Engineer: A glutamine near the end of the target's chain meets all three CDR loops of our starting nanobody. The target is a class IV adenylate cyclase from Bacteroidota, possibly just one domain of it.

Target: MQEIEVKILEIDRDEIEKKLLALGAEKYFEGEMRAVYYDAADGHIHQQGDALRLRKEGSKTVLTYKRAISRQGAKIMEECETEVASMENMQQILSLLGFKPLKETRKFRTSYLLEGCSVVIDEYTGALAHIPPFIEVEATELGRMQAVVKRLGYTPEACKSWSTYELVQHYQKN

Starting nanobody: EVQLVESGGGLVQAGGSLRLSCVASGITIEDSLIAWYRQPPGNERDWVATIVGDKLFYADSVKGRFTVSRDNAKNTLYLQMNSLEPEDTATYYCWDYFSTIWGQGTLVTVSS

Folding the sequences together gives this model.
């Protein structure tokens, strides 16, 4: 499934939640997320622009492979994911298969559904705790995403089509 | 080739102090996001502290006891650990966000 997303930085959590609820958004997740990203010894997953991620999402653990589709104009990824019963056992399986943990991220996420888009509020903790709260608007169609962004009161200039790497890089210098 | 090499671990009595070093090559630590992690025996790795630019952030469990500093001329990051407690026993790692490279770790054992 293709995913299109933008980030909108330095939001006020209370204001955004109030706006989402007033627009009829439905909360479908609220909790801690701990993600570990993996690669083979030769780094080929990262070299292809792909990602292999094991993430605990509250009580669920999800294994995801993200495949890069396009880097032109917008960041478009194809995702294949499944739930696994045990994060610890899946980490052991990945290790025995020769995959190494590259990085770990921790965040608190609050997720809303609005007009067929996911609108999530992310607050990093741990190593990336210096990054202020931000939102992501995720959709399968560009026009739907843009409509939701506008309903939230943001202009195109506020939208960043950034990877997490670019987000971290931005706040390293500011 | 990015490398991070930790040193300075050892055995220390509760209430004591240790200073760990992380020597970097292949990156400039001033231009990166570097974090200290620790892995207690039989447990998951835990975040300890981050330095990014001139900003420092610490896990609640170590605030007031641990201090990070940086020597740009030596491309070296330090973790000063004071008022050590047995629960601080762990292998300590430094990690570079942008290269995703981990050091090999240095063992700290705090005896009661």
């Amino acid at each position: 499934m293709q995913e299109i997303e933008v980030k909108i930085l330095e939001i006020d959590r209370d204001e955004i939640e109030k706006k989402l609820l007033a627009l009829g958004a439905e909360k479908y997740f609220e909790g801690e997320m701990r993600a570990v990203y993996y690669d083979a010894a030769d780094g080929h997953i990262h070299q292809q622009g792909d990602a292999l991620r094991l993430r605990k999402e509250g009580s669920k653990t999800v294994l995801t492979y993200k495949r890069a589709i396009s880097r032109q104009g917008a960041k478009i990824m194809e995702e294949c994911e499944t739930e696994v019963a045990s994060m610890e056992n899946m980490q052991q399986i990945l290790s025995l298969l020769g995959f190494k943990p590259l990085k770990e991220t921790r965040k608190f996420r609050t997720s809303y559904l609005l007009e067929g888009c996911s609108v999530v509020i992310d607050e990093y903790t741990g190593a990336l705790a210096h990054i202020p709260p931000f939102i992501e608007v995720e959709a399968t169609e560009l026009g739907r995403m843009q409509a939701v962004v506008k309903r939230l009161g943001y202009t195109p200039e506020a939208c960043k089509s950034w990877s997490t790497y670019e987000l971290v890089q931005h706040y390293q210098k500011n | 080739e990015v490398q991070l090499v930790e040193s300075g671990g050892g055995l220390v009595q509760a209430g004591g102090s240790l200073r760990l070093s992380c020597v970097a090559s292949g990156i400039t630590i001033e231009d990166s996001l570097i974090a200290w992690y620790r892995q207690p025996p039989g447990n998951e790795r835990d975040w300890v502290a981050t330095i990014v630019g001139d900003k420092l952030f610490y896990a609640d469990s170590v605030k007031g006891r641990f201090t990070v500093s940086r020597d740009n001329a030596k491309n070296t990051l330090y973790l000063q650990m004071n008022s050590l407690e047995p629960e601080d026993t762990a292998t300590y790692y430094c990690w570079d966000y942008f290269s995703t490279i981990w050091g090999q770790g240095t063992l700290v054992t705090v005896s009661s």

With each chain numbered sequentially, that glutamine is Q172. What surrounds it?

Analyst: It follows a target helix bearing Y165, V168 and Q169. The site also includes a loop from G126 to H130 and a strand carrying L102 and K103. All structures and outcomes here are model predictions, so experiments might show different effects on binding.

Engineer: The first round makes S32A and F98L in the nanobody. S32, in CDR1, grazes Q172, while F98, in CDR3, rests against Y165, V168, Q169 and Q172. How does it fare?

Analyst: It comes out behind in the prediction. A32 still grazes Q172, but L98 keeps only Y165. Leucine probably covers the helix less well than a broad ring, though the alanine may contribute too.

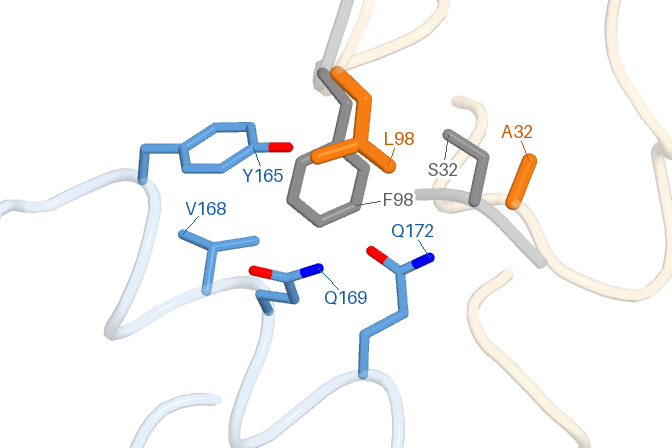
F98L and S32A near target Y165, V168, Q169 and Q172, with old side chains gray, new ones orange and target residues blue. Throughout, dashed lines are the polar contacts of just the one model drawn; the text counts only contacts that most of the models share.

Engineer: What about L33S with Y97L? The binder's L33 lies against H130, and its Y97 nestles among K103, L128, Y165 and V168.

Analyst: Predicted affinity is far lower, and the model cannot place the binder reliably. Both mutations remove hydrophobic surface, so either could be responsible.

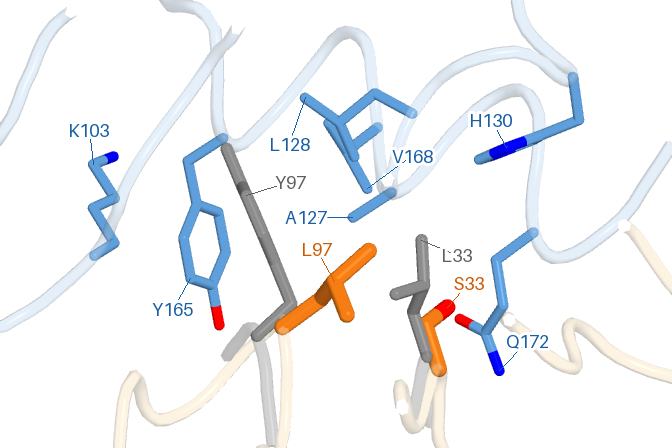
Y97L and L33S overlaid on the parent's pose, near target K103, L128, H130, Y165 and V168.

Engineer: Next come E30S and F57Y. E30 brushes Q172, and F57, in CDR2, leans on the target's H130.

Analyst: The pair is predicted to impair binding. S30 and Y57 keep the same partners, so the contacts explain neither the drop nor which mutation causes it.

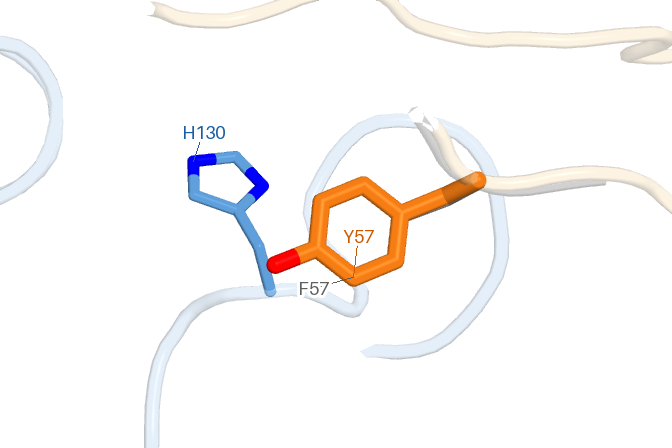
F57Y beside target H130.

Engineer: And K55R with T100S? K55, in CDR2, only just reaches the target's N174, and T100, in CDR3, sits against L102.

Analyst: This variant comes out ahead in the prediction and becomes the parent sequence. R55 settles against N174. S100 keeps L102 and adds a hydrogen bond to K103, as does the backbone of the binder's Y97. Arginine's longer reach may help, or serine may let CDR3 sit closer to the strand; the round cannot separate them.

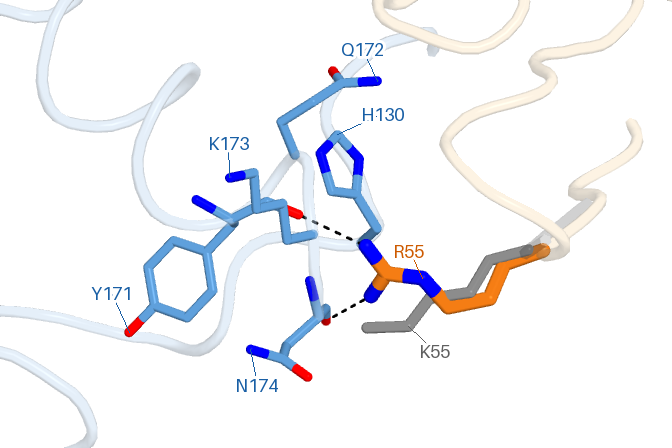
K55R near target H130, Y171, Q172, K173 and N174.

Engineer: On that parent, what does Y97K do? The tyrosine touches K103, L128, Y165 and V168, and now has that backbone bond.

Analyst: The binder is much less likely to bind, by the model, and has no dependable placement. Lysine gives up the ring and would bring a positive charge into largely hydrophobic surroundings, next to the target's own K103.

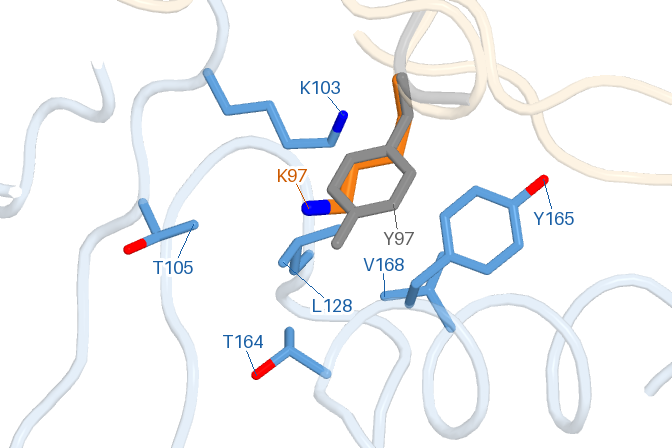
Y97K overlaid on the parent's pose, among target K103, L128, Y165 and V168.

Engineer: Then F57L, replacing the ring that leans on H130?

Analyst: Predicted affinity is higher, so F57L joins K55R and T100S in the parent sequence. L57 touches A129 as well as H130, although the binder's L33 loses its contact with H130. A smaller, nonaromatic side chain may fit this target loop more comfortably.

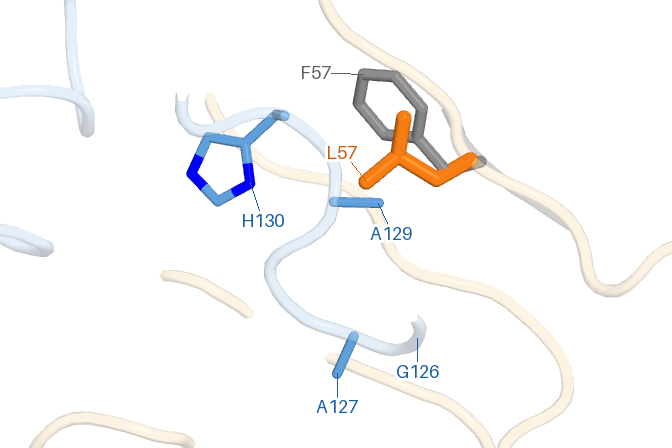
F57L beside target G126, A127, A129 and H130.

Engineer: The next round pairs G53N with Y97I. G53, in CDR2, skims Q172, and Y97 still sits between the target's K103, L128 and helix.

Analyst: It comes out far behind in the prediction, with the binding arrangement unresolved. Isoleucine is hydrophobic but shorter and branched, so it may not fill the ring's space. The asparagine could also play a part.

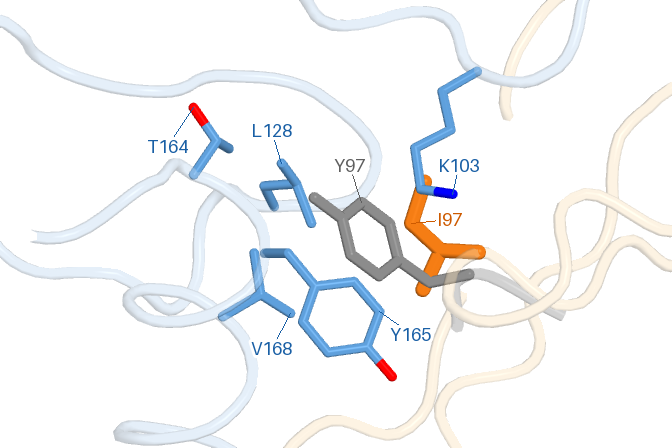
Y97I overlaid on the parent's pose, among target K103, L128, Y165 and V168.

Engineer: How about Y97S alone, at that same spot among K103, L128, Y165 and V168?

Analyst: That is predicted to impair binding severely, and no trustworthy complex emerges. Serine has a hydroxyl but cannot span the gap, which suggests that the bulk of the ring matters.

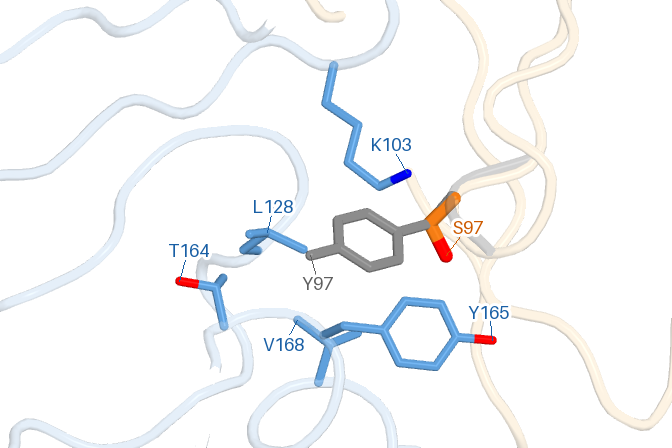
Y97S overlaid on the parent's pose, among target K103, L128, Y165 and V168.

Engineer: What happens with L33V? In the current parent, the backbone of L33 hydrogen-bonds to Q172.

Analyst: Predicted affinity is about level, so the parent sequence stays. V33 rests against Q172 instead, and the binder's D31 loses its backbone bond to that glutamine. Meanwhile the binder's T50 gains packing against A127, and its W102 bonds to the backbone of the target's L102. The gains and losses plausibly cancel.

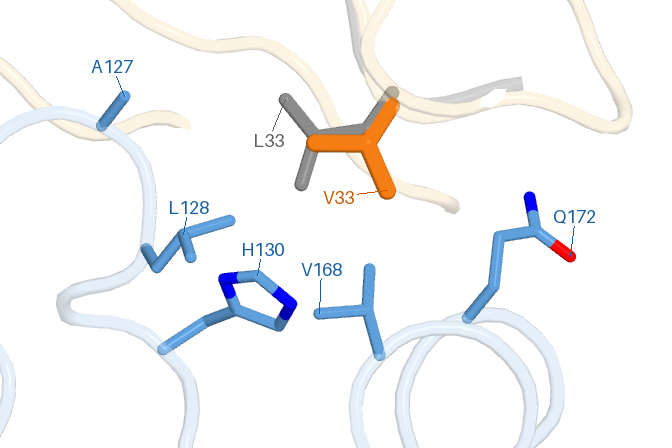
L33V near target A127, L128, H130, V168 and Q172.

Engineer: Now Y97D, where the tyrosine both lies against K103 and bonds to it through its backbone?

Analyst: By the model, this variant is far less likely to bind, and its position on the target is uncertain. Aspartate might in principle pair with K103, but a short, charged group probably suits L128, Y165 and V168 poorly.

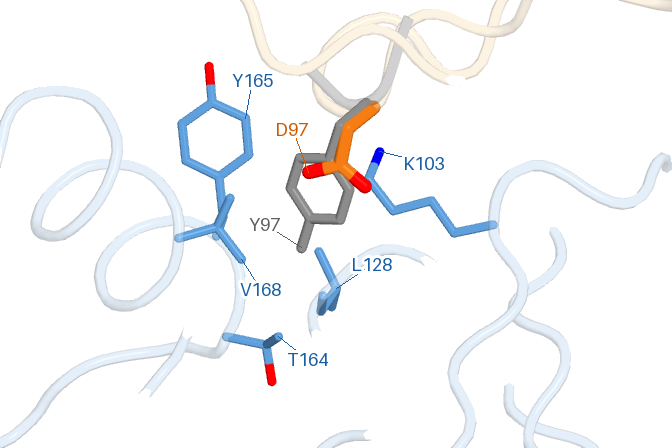
Y97D overlaid on the parent's pose, among target K103, L128, Y165 and V168.

Engineer: Take R55L with S100D. In this parent, R55 lies against H130 and hydrogen-bonds to the backbone of Y171, Q172 and N174. S100 touches L102 and bonds to K103.

Analyst: Predicted affinity is much lower, with no credible docked structure. Leucine's side chain cannot make arginine's hydrogen bonds, and aspartate would put a charge beside the hydrophobic L102. Either or both could account for it.

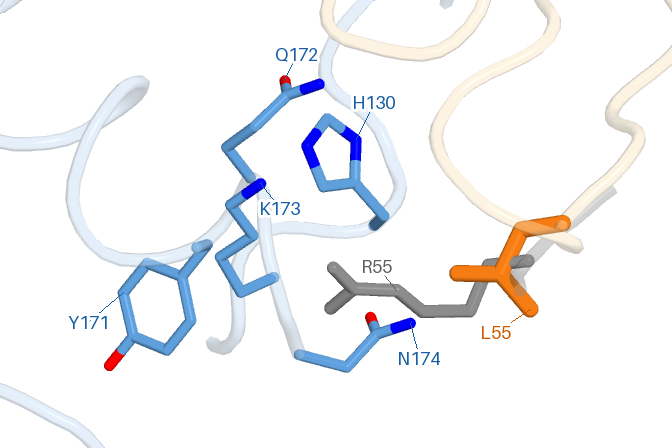
R55L near target H130, Y171, Q172, K173 and N174.

Engineer: And S32T with L57T? The backbone of S32 now bonds to Q172, while L57 covers A129 and H130.

Analyst: The prediction is essentially a tie, and neither mutation is kept. T32 merely brushes Q172, T57 keeps only H130, and the binder's Y97 loses its contact with Y165. The thinner contacts don't explain the tie, but they suggest that touching A129 is optional.

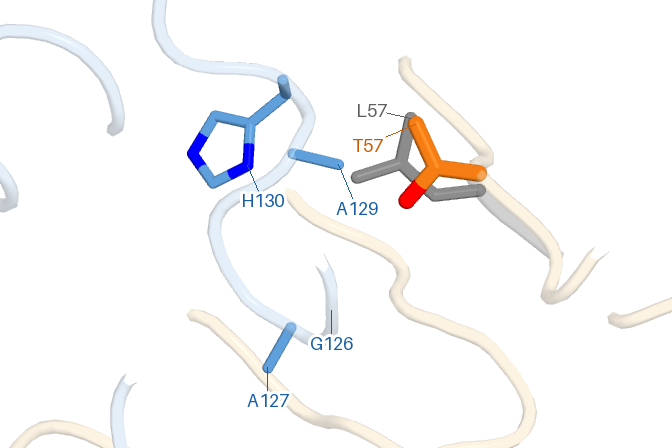
L57T beside target G126, A127, A129 and H130.

Engineer: What of Y97S together with S100F? Y97 bridges the target's strand and helix, and S100 meets L102 and K103.

Analyst: Together they are predicted to impair binding greatly, and the model finds no convincing fit. Y97S does that alone, so a ring at position 100 apparently does not make up for it. The separate effect of S100F remains unknown.

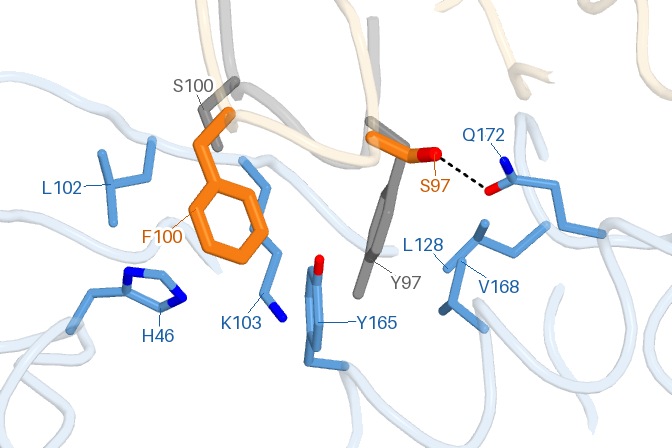
Y97S and S100F near target L102, K103, L128, Y165 and V168.

Engineer: Does L57I change anything, given leucine's contacts with A129 and H130?

Analyst: Predicted binding is about unchanged, so leucine stays. I57 keeps A129 and lets go of H130. With leucine, isoleucine and threonine faring similarly, modest size may matter more here than the exact contact.

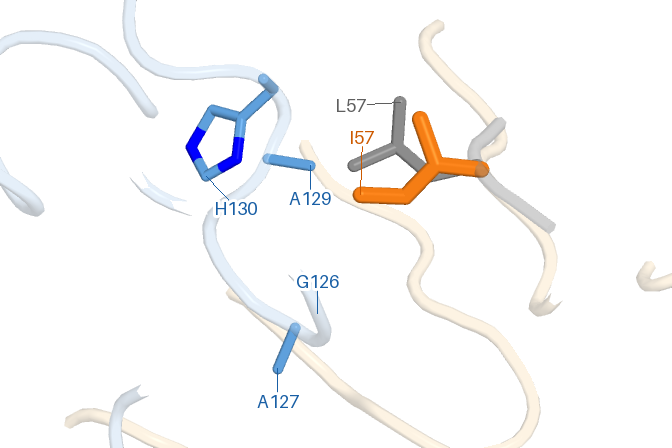
L57I beside target G126, A127, A129 and H130.

Engineer: And G53N by itself, at the glycine that skims Q172?

Analyst: It comes out behind in the prediction, though less drastically than when paired with Y97I. N53 makes only glancing contact with Y171, Q172 and K173. The binder's R55 trades its bond to the Y171 backbone for one to the H130 backbone. The added side chain may crowd the arginine, or the loop may need glycine's flexibility.

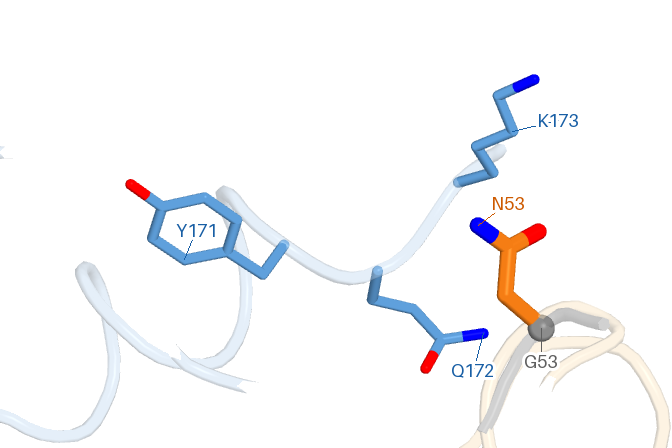
G53N near target Y171, Q172 and K173.

Engineer: How do V52A and F98V fare? V52, in CDR2, touches H130 and Q172, and F98 spreads across Y165, V168, Q169 and Q172.

Analyst: Predicted affinity is far lower. A52 retains only H130 and V98 only Y165, so both lose Q172. Smaller side chains probably leave the helix and the glutamine poorly covered, though neither mutation can be singled out.

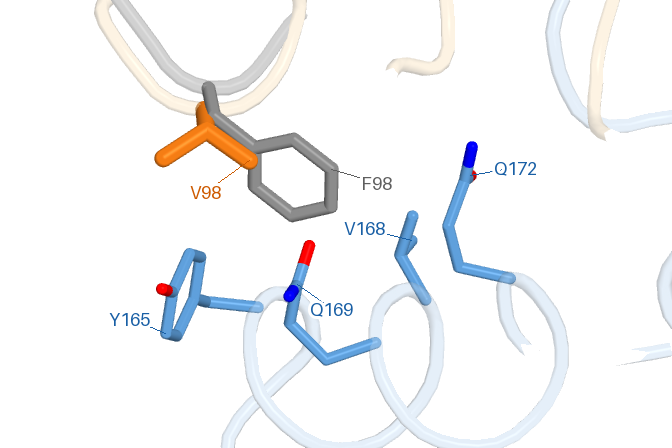
F98V near target Y165, V168, Q169 and Q172.

Engineer: What about D31H with R55N? The backbone of D31 bonds to Q172, and R55 lies on H130 while bonding to the backbone of Y171, Q172 and N174.

Analyst: This pair is much less likely to bind, by the model, which cannot settle on a complex. Asparagine can hydrogen-bond but lacks arginine's reach and charge. Histidine might also disturb CDR1, so the cause stays open.

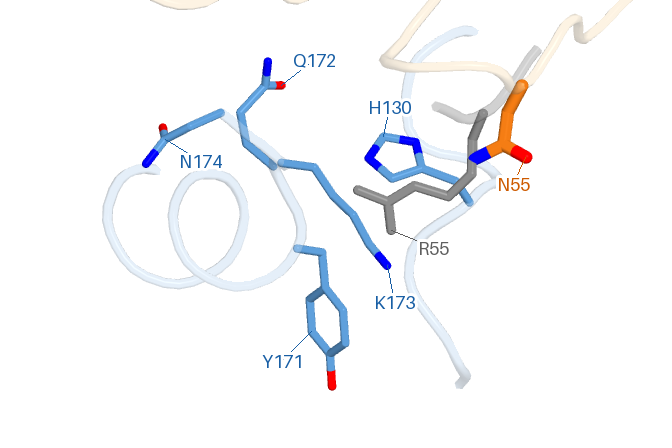
R55N near target H130, Y171, Q172, K173 and N174.

Engineer: Which design is best overall?

Analyst: The parent sequence carrying K55R, F57L and T100S. It comes out far ahead of the start in the prediction, with a confidently modelled interface.

Final nanobody: EVQLVESGGGLVQAGGSLRLSCVASGITIEDSLIAWYRQPPGNERDWVATIVGDRLLYADSVKGRFTVSRDNAKNTLYLQMNSLEPEDTATYYCWDYFSSIWGQGTLVTVSS

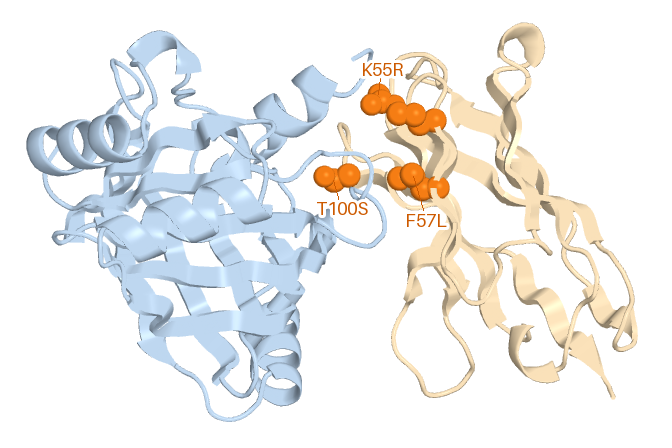
The whole final complex, with the target pale blue, the binder pale orange and the side chains that differ from the start as orange spheres.

Engineer: So what does this target want from a binder?

Analyst: Most clearly, the predictions favor tyrosine at binder position 97, filling the space among the target's K103, L128, Y165 and V168. They also favor phenylalanine at 98 along the helix, valine at 52 against H130 and Q172, arginine at 55 reaching the backbone of the target's tail, and serine at 100 bonding to K103, although the evidence for each of those comes from paired mutations. Position 57 prefers a modest, nonaromatic side chain such as leucine, and 33 accepts leucine or valine.

The backbone of binder residues 30 to 33 bonds to Q172. Other modelled contacts, never varied, are the binder's E44 in a salt bridge with R34, W47 against G126 and A127, T50 bonding to the A127 backbone, and W95 against K103 while bonding to the L102 backbone.

The predictions argue against small or charged residues at 97 and against asparagine in place of glycine at 53. With less certainty, they also discourage aliphatic residues at 97 and shorter side chains at 52, 55 and 98.